# Designing a minibinder against a YozE SAM-like domain

Let's start with a phenylalanine. It sits at the end of a helix in our target, a YozE SAM-like domain-containing protein, with an arginine-bearing loop on one side and a leucine-rich C-terminal helix nearby. Facing it is an 85-residue helical minibinder. Every structure and binding change we discuss comes from prediction, with nothing measured at the bench.

Target: MGYTIGYKEVIKLKKTPALSFYEWLVLFRGVDRPIGDLAQDALRDPDFPKHKNFEEIRDHLQAKHASQEALKTLDDSYVYYKLDELL

Starting binder: MEEEEEIKAIIAALNSLIEKLLEYIREYGGGGEEERYEEKVEQLRKIKEEVENIGDEEEYPRDIGEVIDAVFSIARELLRRRRRQ

The two are predicted to dock like this:
Amino acid sequence: MGYTIGYKEVIKLKKTPALSFYEWLVLFRGVDRPIGDLAQDALRDPDFPKHKNFEEIRDHLQAKHASQEALKTLDDSYVYYKLDELL
Amino acid sequence: MEEEEEIKAIIAALNSLIEKLLEYIREYGGGGEEERYEEKVEQLRKIKEEVENIGDEEEYPRDIGEVIDAVFSIARELLRRRRRQ
Repeated sequence: MGYTIGYKEVIKLKKTPALSFYEWLVLFRGVDRPIGDLAQDALRDPDFPKHKNFEEIRDHLQAKHASQEALKTLDDSYVYYKLDELL
Repeated sequence: MEEEEEIKAIIAALNSLIEKLLEYIREYGGGGEEERYEEKVEQLRKIKEEVENIGDEEEYPRDIGEVIDAVFSIARELLRRRRRQ
């Protein structure tokens, strides 16, 4: 019976989350998926609030008239970004 | 050159998510759904190995979007099961 998820690897994961939501989101800019489309929109937006919290980012996209699909992608992406806090 | 940097960044983000999902399953893996969790663990480990091999190659992976879809799908399923409705 060899189940060996290491305790040390779990600890290492907690040491590295320094990216803001914006910095994390734009990592996906080359992916042919909705998150990639959102990432490219964020990169093309010179007024994007890169260092603001999620609610302010969402308000910004609404003020820029982002589509419902873009807002849904934004909401889903934030869930993935905060996954360890939600579990 | 720039594509290589983008791929490495995506790999790092996916590895982080995969490790978080494995940690969650480890904490909940003793329940009555062990068969489903074992399949998810195997799937995540295979994805992690594939992602690490991509980091050694210079070409863009053909199915990175499919890999992302798979990781996100597992995340959504685990979050859904945590909610009691």

That phenylalanine is the target's Phe28, and the binder meets it with Ile10 from helix 1 and Ile68 and Phe72 from helix 3. The binder's Leu17, Leu21, Ala75 and Leu79 gather around target Leu83. Mutations are always in the binder, and each variant is compared with the template, our best design so far.

## Helices 1 and 3

We evaluate R81Y for its effect on binding, and the predicted call is neutral. Neither arginine nor tyrosine at this helix 3 position makes steady contact with the target, so we keep the template.

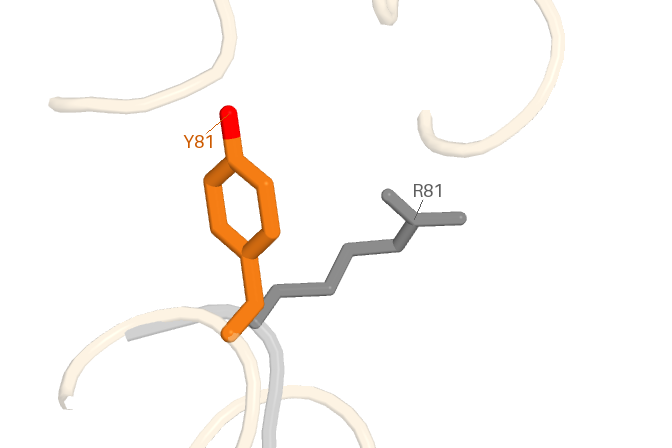
R81Y, with the old side chain gray and the new one orange; target residues, blue in these close-ups, are too distant to appear here. Each close-up shows one of several predicted models, with close polar atoms joined by dashes; the text follows the consensus of the predictions, so the two can differ.

Now we examine I10A, and modelled binding is diminished. Ile10 lies against target Phe28. Alanine gives that up, although a backbone hydrogen bond to target Leu27 appears and binder Ala13 settles against Leu27 and Phe28. Binder Ala75 also loses target Leu83. The new contacts apparently cannot replace a branched hydrocarbon against an aromatic ring.

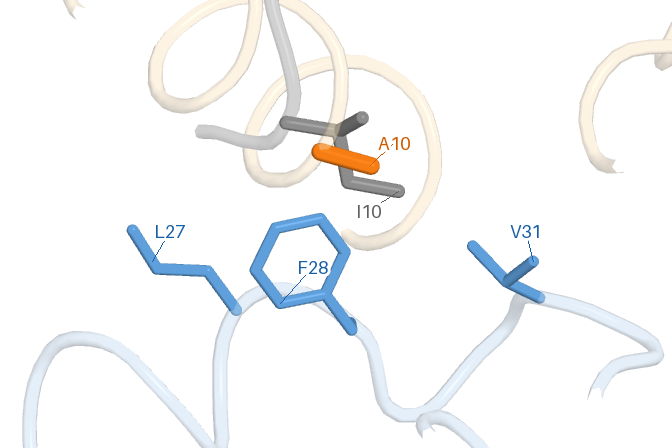
I10A with target Leu27, Phe28 and Val31.

Applied together, R45Q, A75I and R82Y are predicted to be neutral. In helix 3, Ile75 reaches target Tyr80 as well as Leu83, while Tyr82 only grazes Leu86. Position 45, in helix 2, stays off the interface. The extra packing brings no net gain, and the template stands.

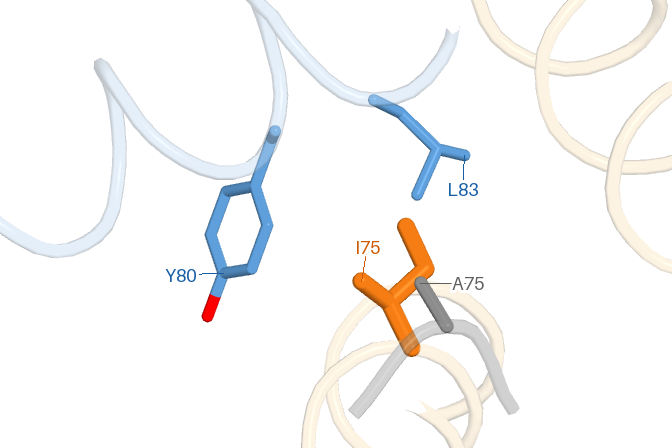
A75I with target Tyr80 and Leu83.

## Along the target's C-terminal helix

For K20W, L22T and E23P, all in helix 1, the predicted call is strongly unfavorable. Binder Lys20 normally rests on target Asp84, and the other two positions make no steady contact. The variant cannot be placed on the target with confidence. Proline may disrupt the helix, but we cannot separate its effect from the others.

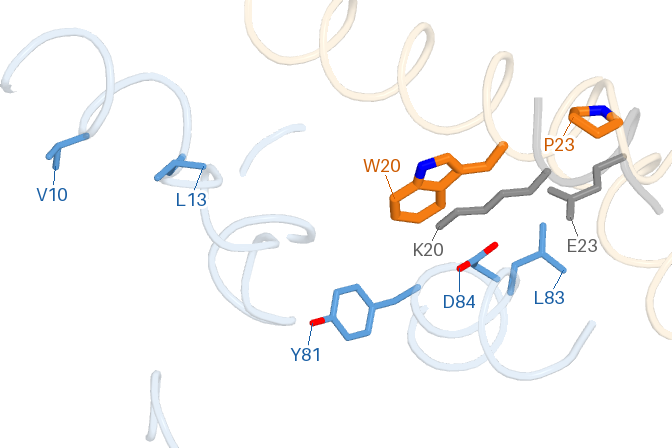
K20W and E23P with target residues including Tyr81, Leu83 and Asp84.

Here we examine L21M, and predicted binding is enhanced. Both side chains pack from helix 1 onto target Leu83, so the contacts alone don't explain the gain. Perhaps methionine, unbranched and flexible, fits that nonpolar surface more comfortably. This becomes our template.

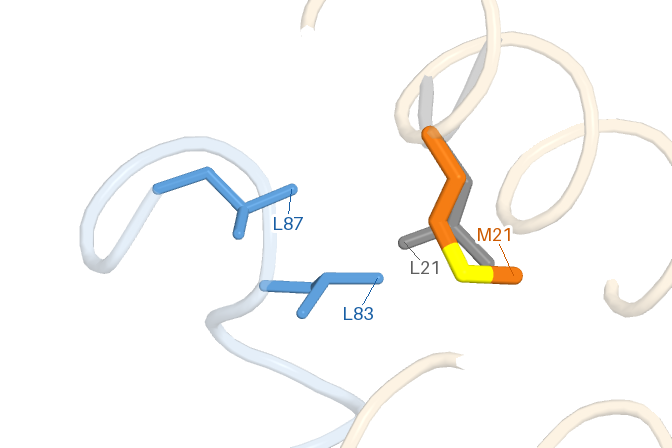
L21M with target Leu83 and Leu87, the old binder laid onto the new pose.

## Beside Phe28 and its loop

Together, A9T, I10A and I64L are predicted to be severely detrimental. The binder shifts on the target. In helix 1, position 9 trades target Tyr7 for packing and a hydrogen bond at Leu27, and position 10 again lets go of Phe28. Leu64, in helix 3, picks up target Val31. I10A is a suspect, given its earlier showing, but it has company here.

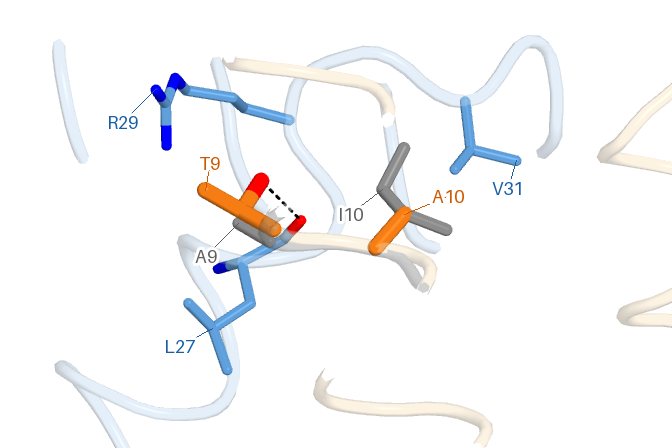
A9T and I10A with target Leu27, Arg29 and Val31, the old binder laid onto the new pose.

We evaluate E2I, E6R and A13E, and the computed call is neutral. Ile2, in the N-terminal loop, lies on target Gly30 and Val31. In helix 1, Glu13 hydrogen-bonds to target Trp24. Arg6 replaces a salt bridge to target Arg29 with a backbone hydrogen bond, bringing like charges close. Gains and losses may cancel, and the template stays.

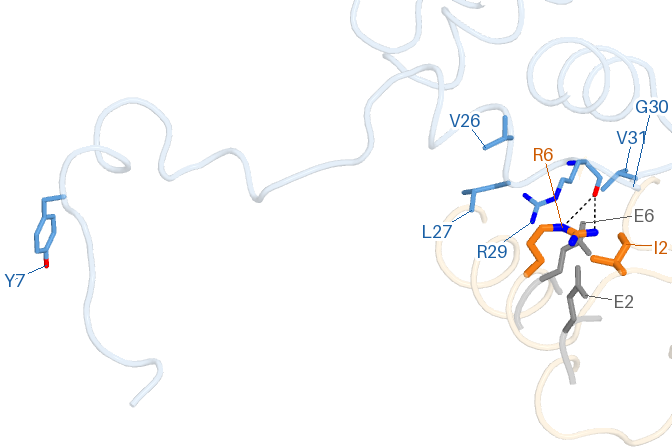
E6R and E2I with target residues including Tyr7, Arg29, Gly30 and Val31.

## The two ends of the nonpolar patch

Next come L22I, L79A and R82I, and modelled binding is sharply diminished. Binder Leu79 spans target Leu83, Leu86 and Leu87, whereas alanine merely brushes Val79. Ile82 gives up arginine's hydrogen bond to the backbone of target Leu86, and binder Ala75 loses Leu83. Position 22 stays out of contact. Stripping the cover from those leucines plausibly explains much of the loss.

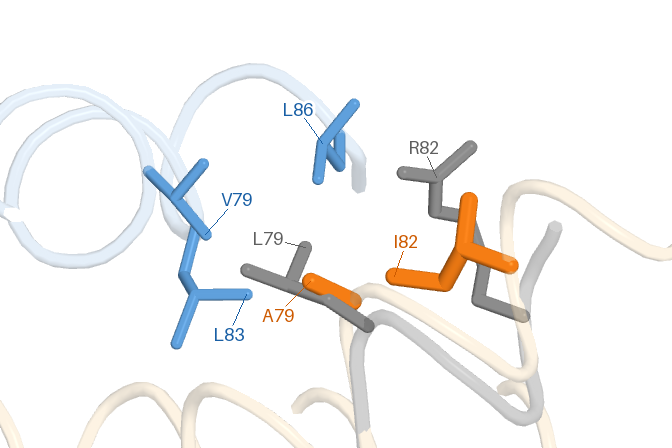
L79A and R82I with target Val79, Leu83 and Leu86, the old binder laid onto the new pose.

Applied alone, A9T is predicted to be detrimental. The side chain again moves from target Tyr7 to Leu27. That exchange hardly explains the result, though threonine's branching generally suits a helix less well than alanine does.

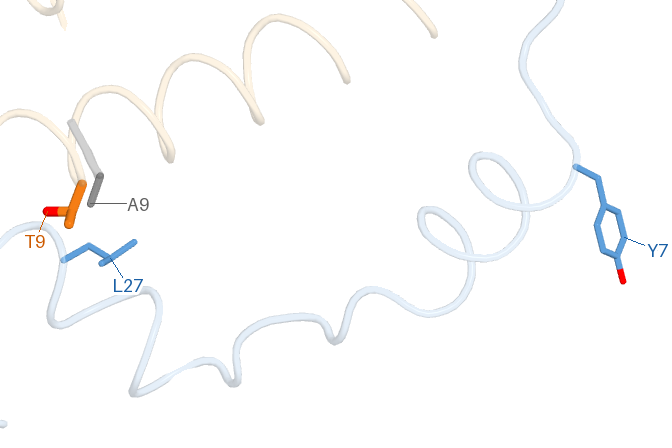
A9T with target Tyr7 and Leu27.

For A13L, K20E and R82E, the predicted call is unfavorable. Leu13 packs on target Trp24 and Phe28, and Glu20 forms a salt bridge with target Lys15 while staying against Asp84. But binder Ile10 loses Phe28, and Glu82 drops the hydrogen bond to target Leu86. The larger Leu13 may be displacing Ile10, though no variant tests it alone.

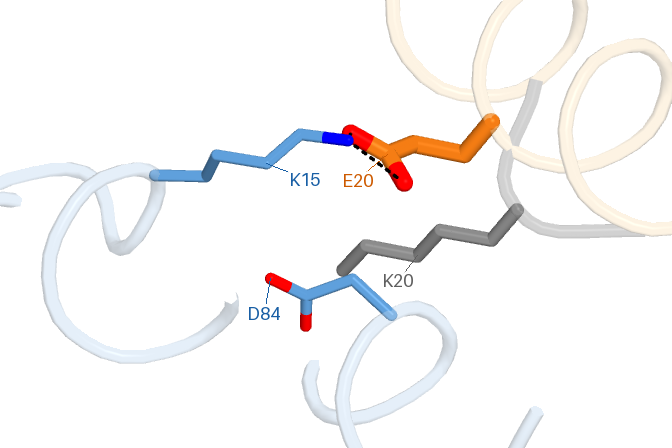
K20E with target Lys15 and Asp84.

Now we examine E2W, I68V and D69Y, and predicted binding is greatly diminished. No trustworthy arrangement of the complex emerges. In the template, Glu2 only skims the target, but in helix 3, Ile68 covers target Phe28 and Val31, and Asp69 pairs with Arg33. Shortening one and removing the other's charge could both be costly.

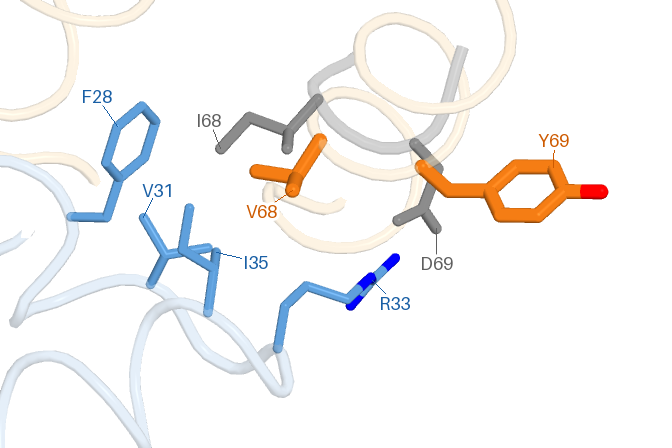
D69Y and I68V with target Phe28, Val31, Arg33 and Ile35, the variant laid onto the earlier design's pose.

By itself, L79E is predicted to be detrimental. Glutamate touches target Val79 and abandons Leu83, Leu86 and Leu87. Binder Ala75 and Arg82 lose their packing too. Taken with the alanine variant, this suggests that the target's leucines need a sizeable nonpolar partner here.

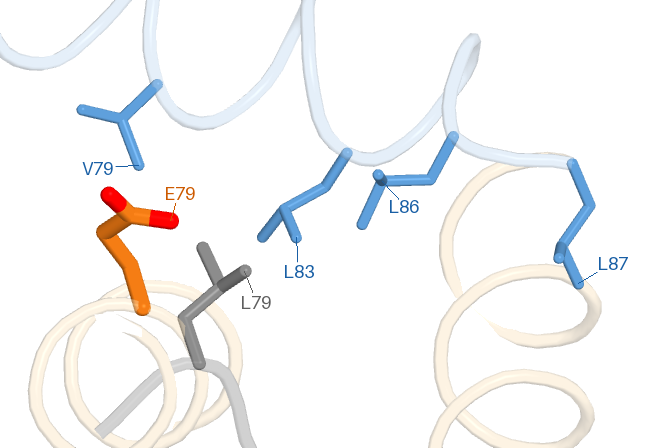
L79E with target Val79, Leu83, Leu86 and Leu87.

## The rim and the binder's body

We evaluate I64L alone, and the predicted call is neutral. Isoleucine has no steady target contact, and leucine only just reaches target Val31. We keep Ile64, and the earlier combination's loss now seems more likely to lie with positions 9 and 10.

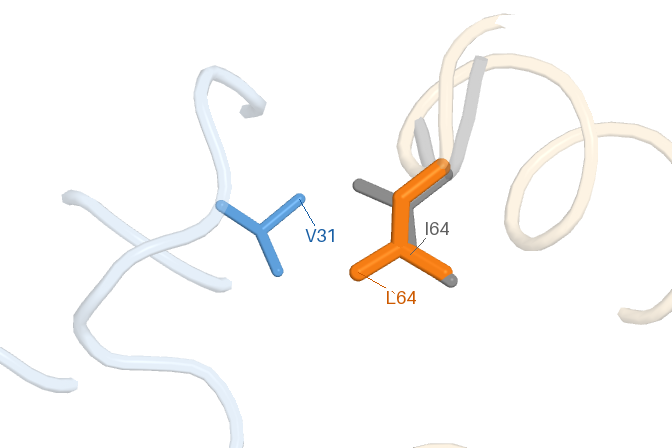
I64L with target Val31.

Here we examine G55K, and modelled binding is essentially unaffected. This helix 2 position makes no steady contact with the target as either residue, and the template remains.

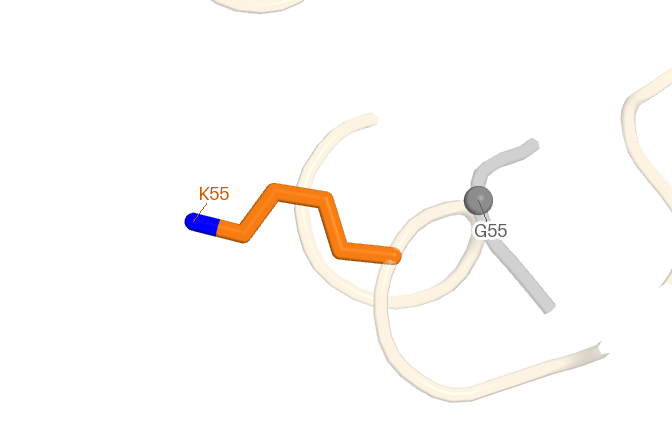
G55K, with no target residue near enough to draw.

Applied together, A13V, E66D and R76Q are predicted to be neutral. Val13 packs on target Trp24. In helix 3, Asp66 forms a salt bridge with target Arg33 as binder Asp69 loses its packing there. Gln76 gives up a salt bridge to the target's Asp76, but stays on Tyr80 and hydrogen-bonds to it. These look like even trades, and none is kept.

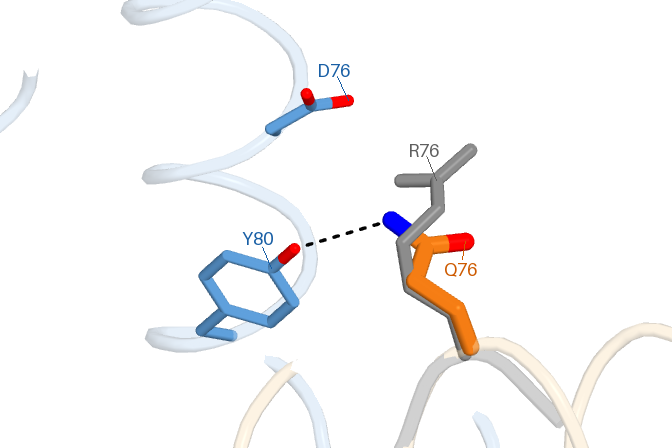
R76Q with target Asp76 and Tyr80.

For E5D, I54L and E66R, the computed call is favorable. Asp5, in helix 1, loses glutamate's contact with target Tyr7. Position 54, in helix 2, stays off the interface, and Arg66 only grazes target Arg33, as glutamate did. The gain appears elsewhere: binder Tyr60, in a loop, now hydrogen-bonds to the backbone of target Gly30 and Val31. The effect is presumably indirect, and we can't credit any one mutation. All three enter the template.

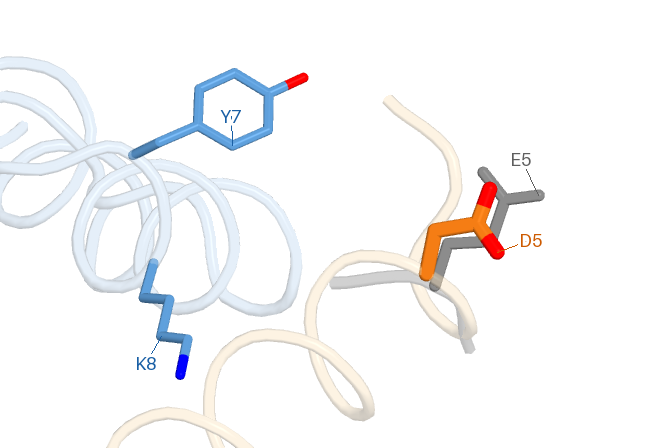
E5D with target Tyr7 and Lys8.

Now we examine I18A, and predicted binding is sharply diminished. Neither residue has steady contact with the target, so the interface offers no explanation. Ile18 may brace helix 1 within the binder, holding its neighbors Leu17 and Met21 against target Leu83.

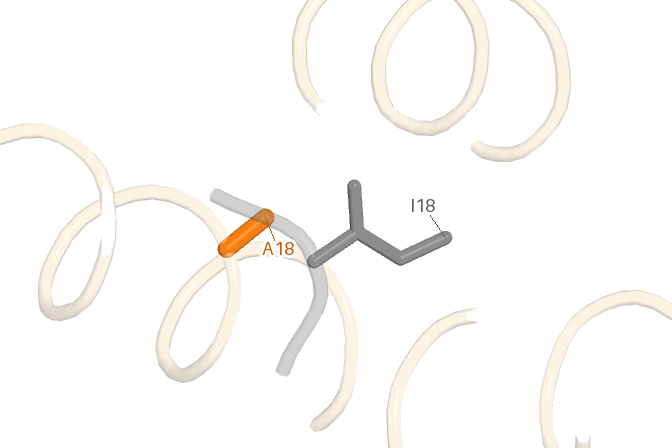
I18A, with no target residue near enough to draw.

Together, A13S, I64V and R66N are predicted to be detrimental. Ser13 hydrogen-bonds to target Trp24, Asn66 to Arg33, and binder Arg82 to the backbone of Leu87. Val64 keeps the contact that Ile64 makes with target Val31 in this template. The contacts don't account for the loss, and added hydrogen bonds evidently guarantee nothing.

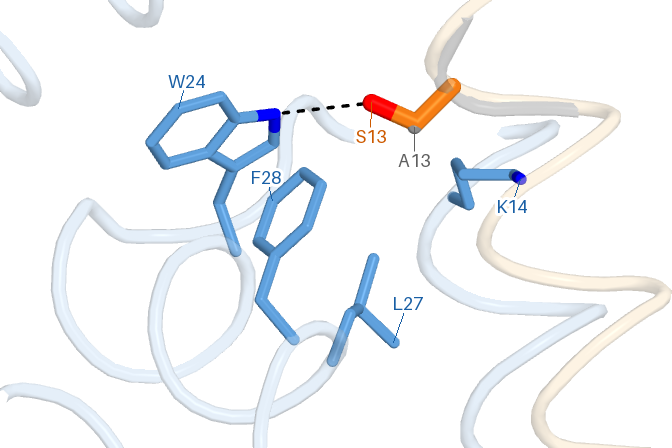
A13S with target Lys14, Trp24, Leu27 and Phe28, the old binder laid onto the new pose.

We evaluate R81Y on the current template, and the predicted call is neutral. Again neither side chain engages the target, and Arg81 stays.

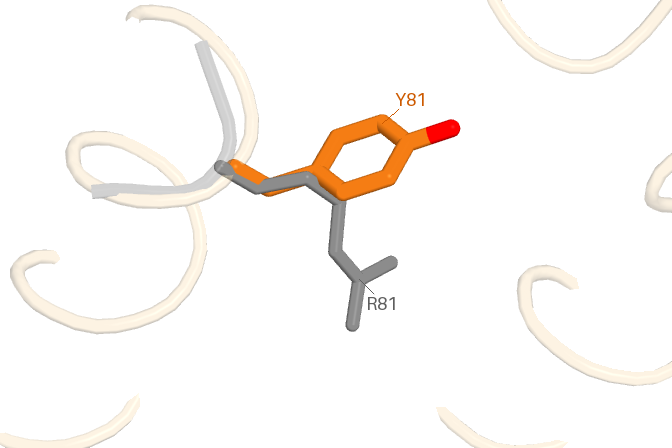
R81Y, with no target residue near enough to draw.

## The whole interface

Our best design carries E5D, L21M, I54L and E66R. Its modelled interface is confident, and it is predicted to bind far better than the starting binder.

Final binder: MEEEDEIKAIIAALNSLIEKMLEYIREYGGGGEEERYEEKVEQLRKIKEEVENLGDEEEYPRDIGRVIDAVFSIARELLRRRRRQ

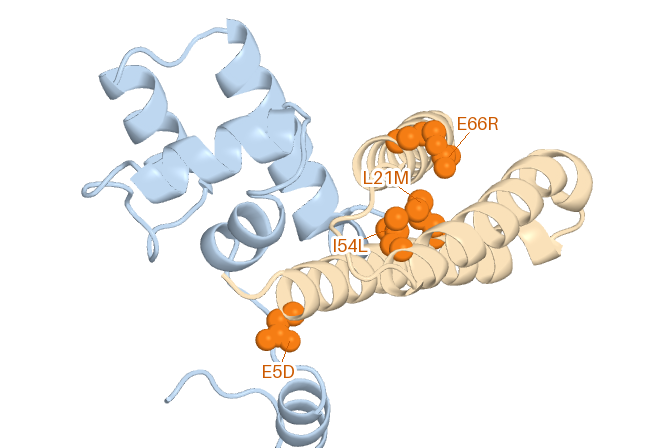
The final complex, with the target pale blue, the binder pale orange and the side chains that differ from the start as orange spheres.

So what does this target want? The predictions favor nonpolar cover for two neighboring surfaces. Around target Phe28, that means the binder's branched Ile10 and Ile68 and aromatic Phe72, with a small Ala9 alongside. Along target Leu83, Leu86 and Leu87, it means Leu17, Met21, Tyr24, Ala75 and Leu79. Single mutations support isoleucine at 10, methionine at 21 and leucine at 79, while the rest of this cover is inferred mainly from modelled contacts.

At the rim, the favored design uses polar partners. Binder Asp69 pairs with target Arg33, and Arg76 hydrogen-bonds to Tyr80. Binder Glu6, Tyr60 and Arg82 bond to target backbone, the first two at the Gly30 loop and the last at Leu86.

The predictions argue against shrinking Ile10, putting threonine at 9, or giving position 79 a charge or, probably, a small side chain. Proline within helix 1 also looks risky. And they favor keeping a substantial nonpolar residue at 18, even though it makes no steady contact with the target.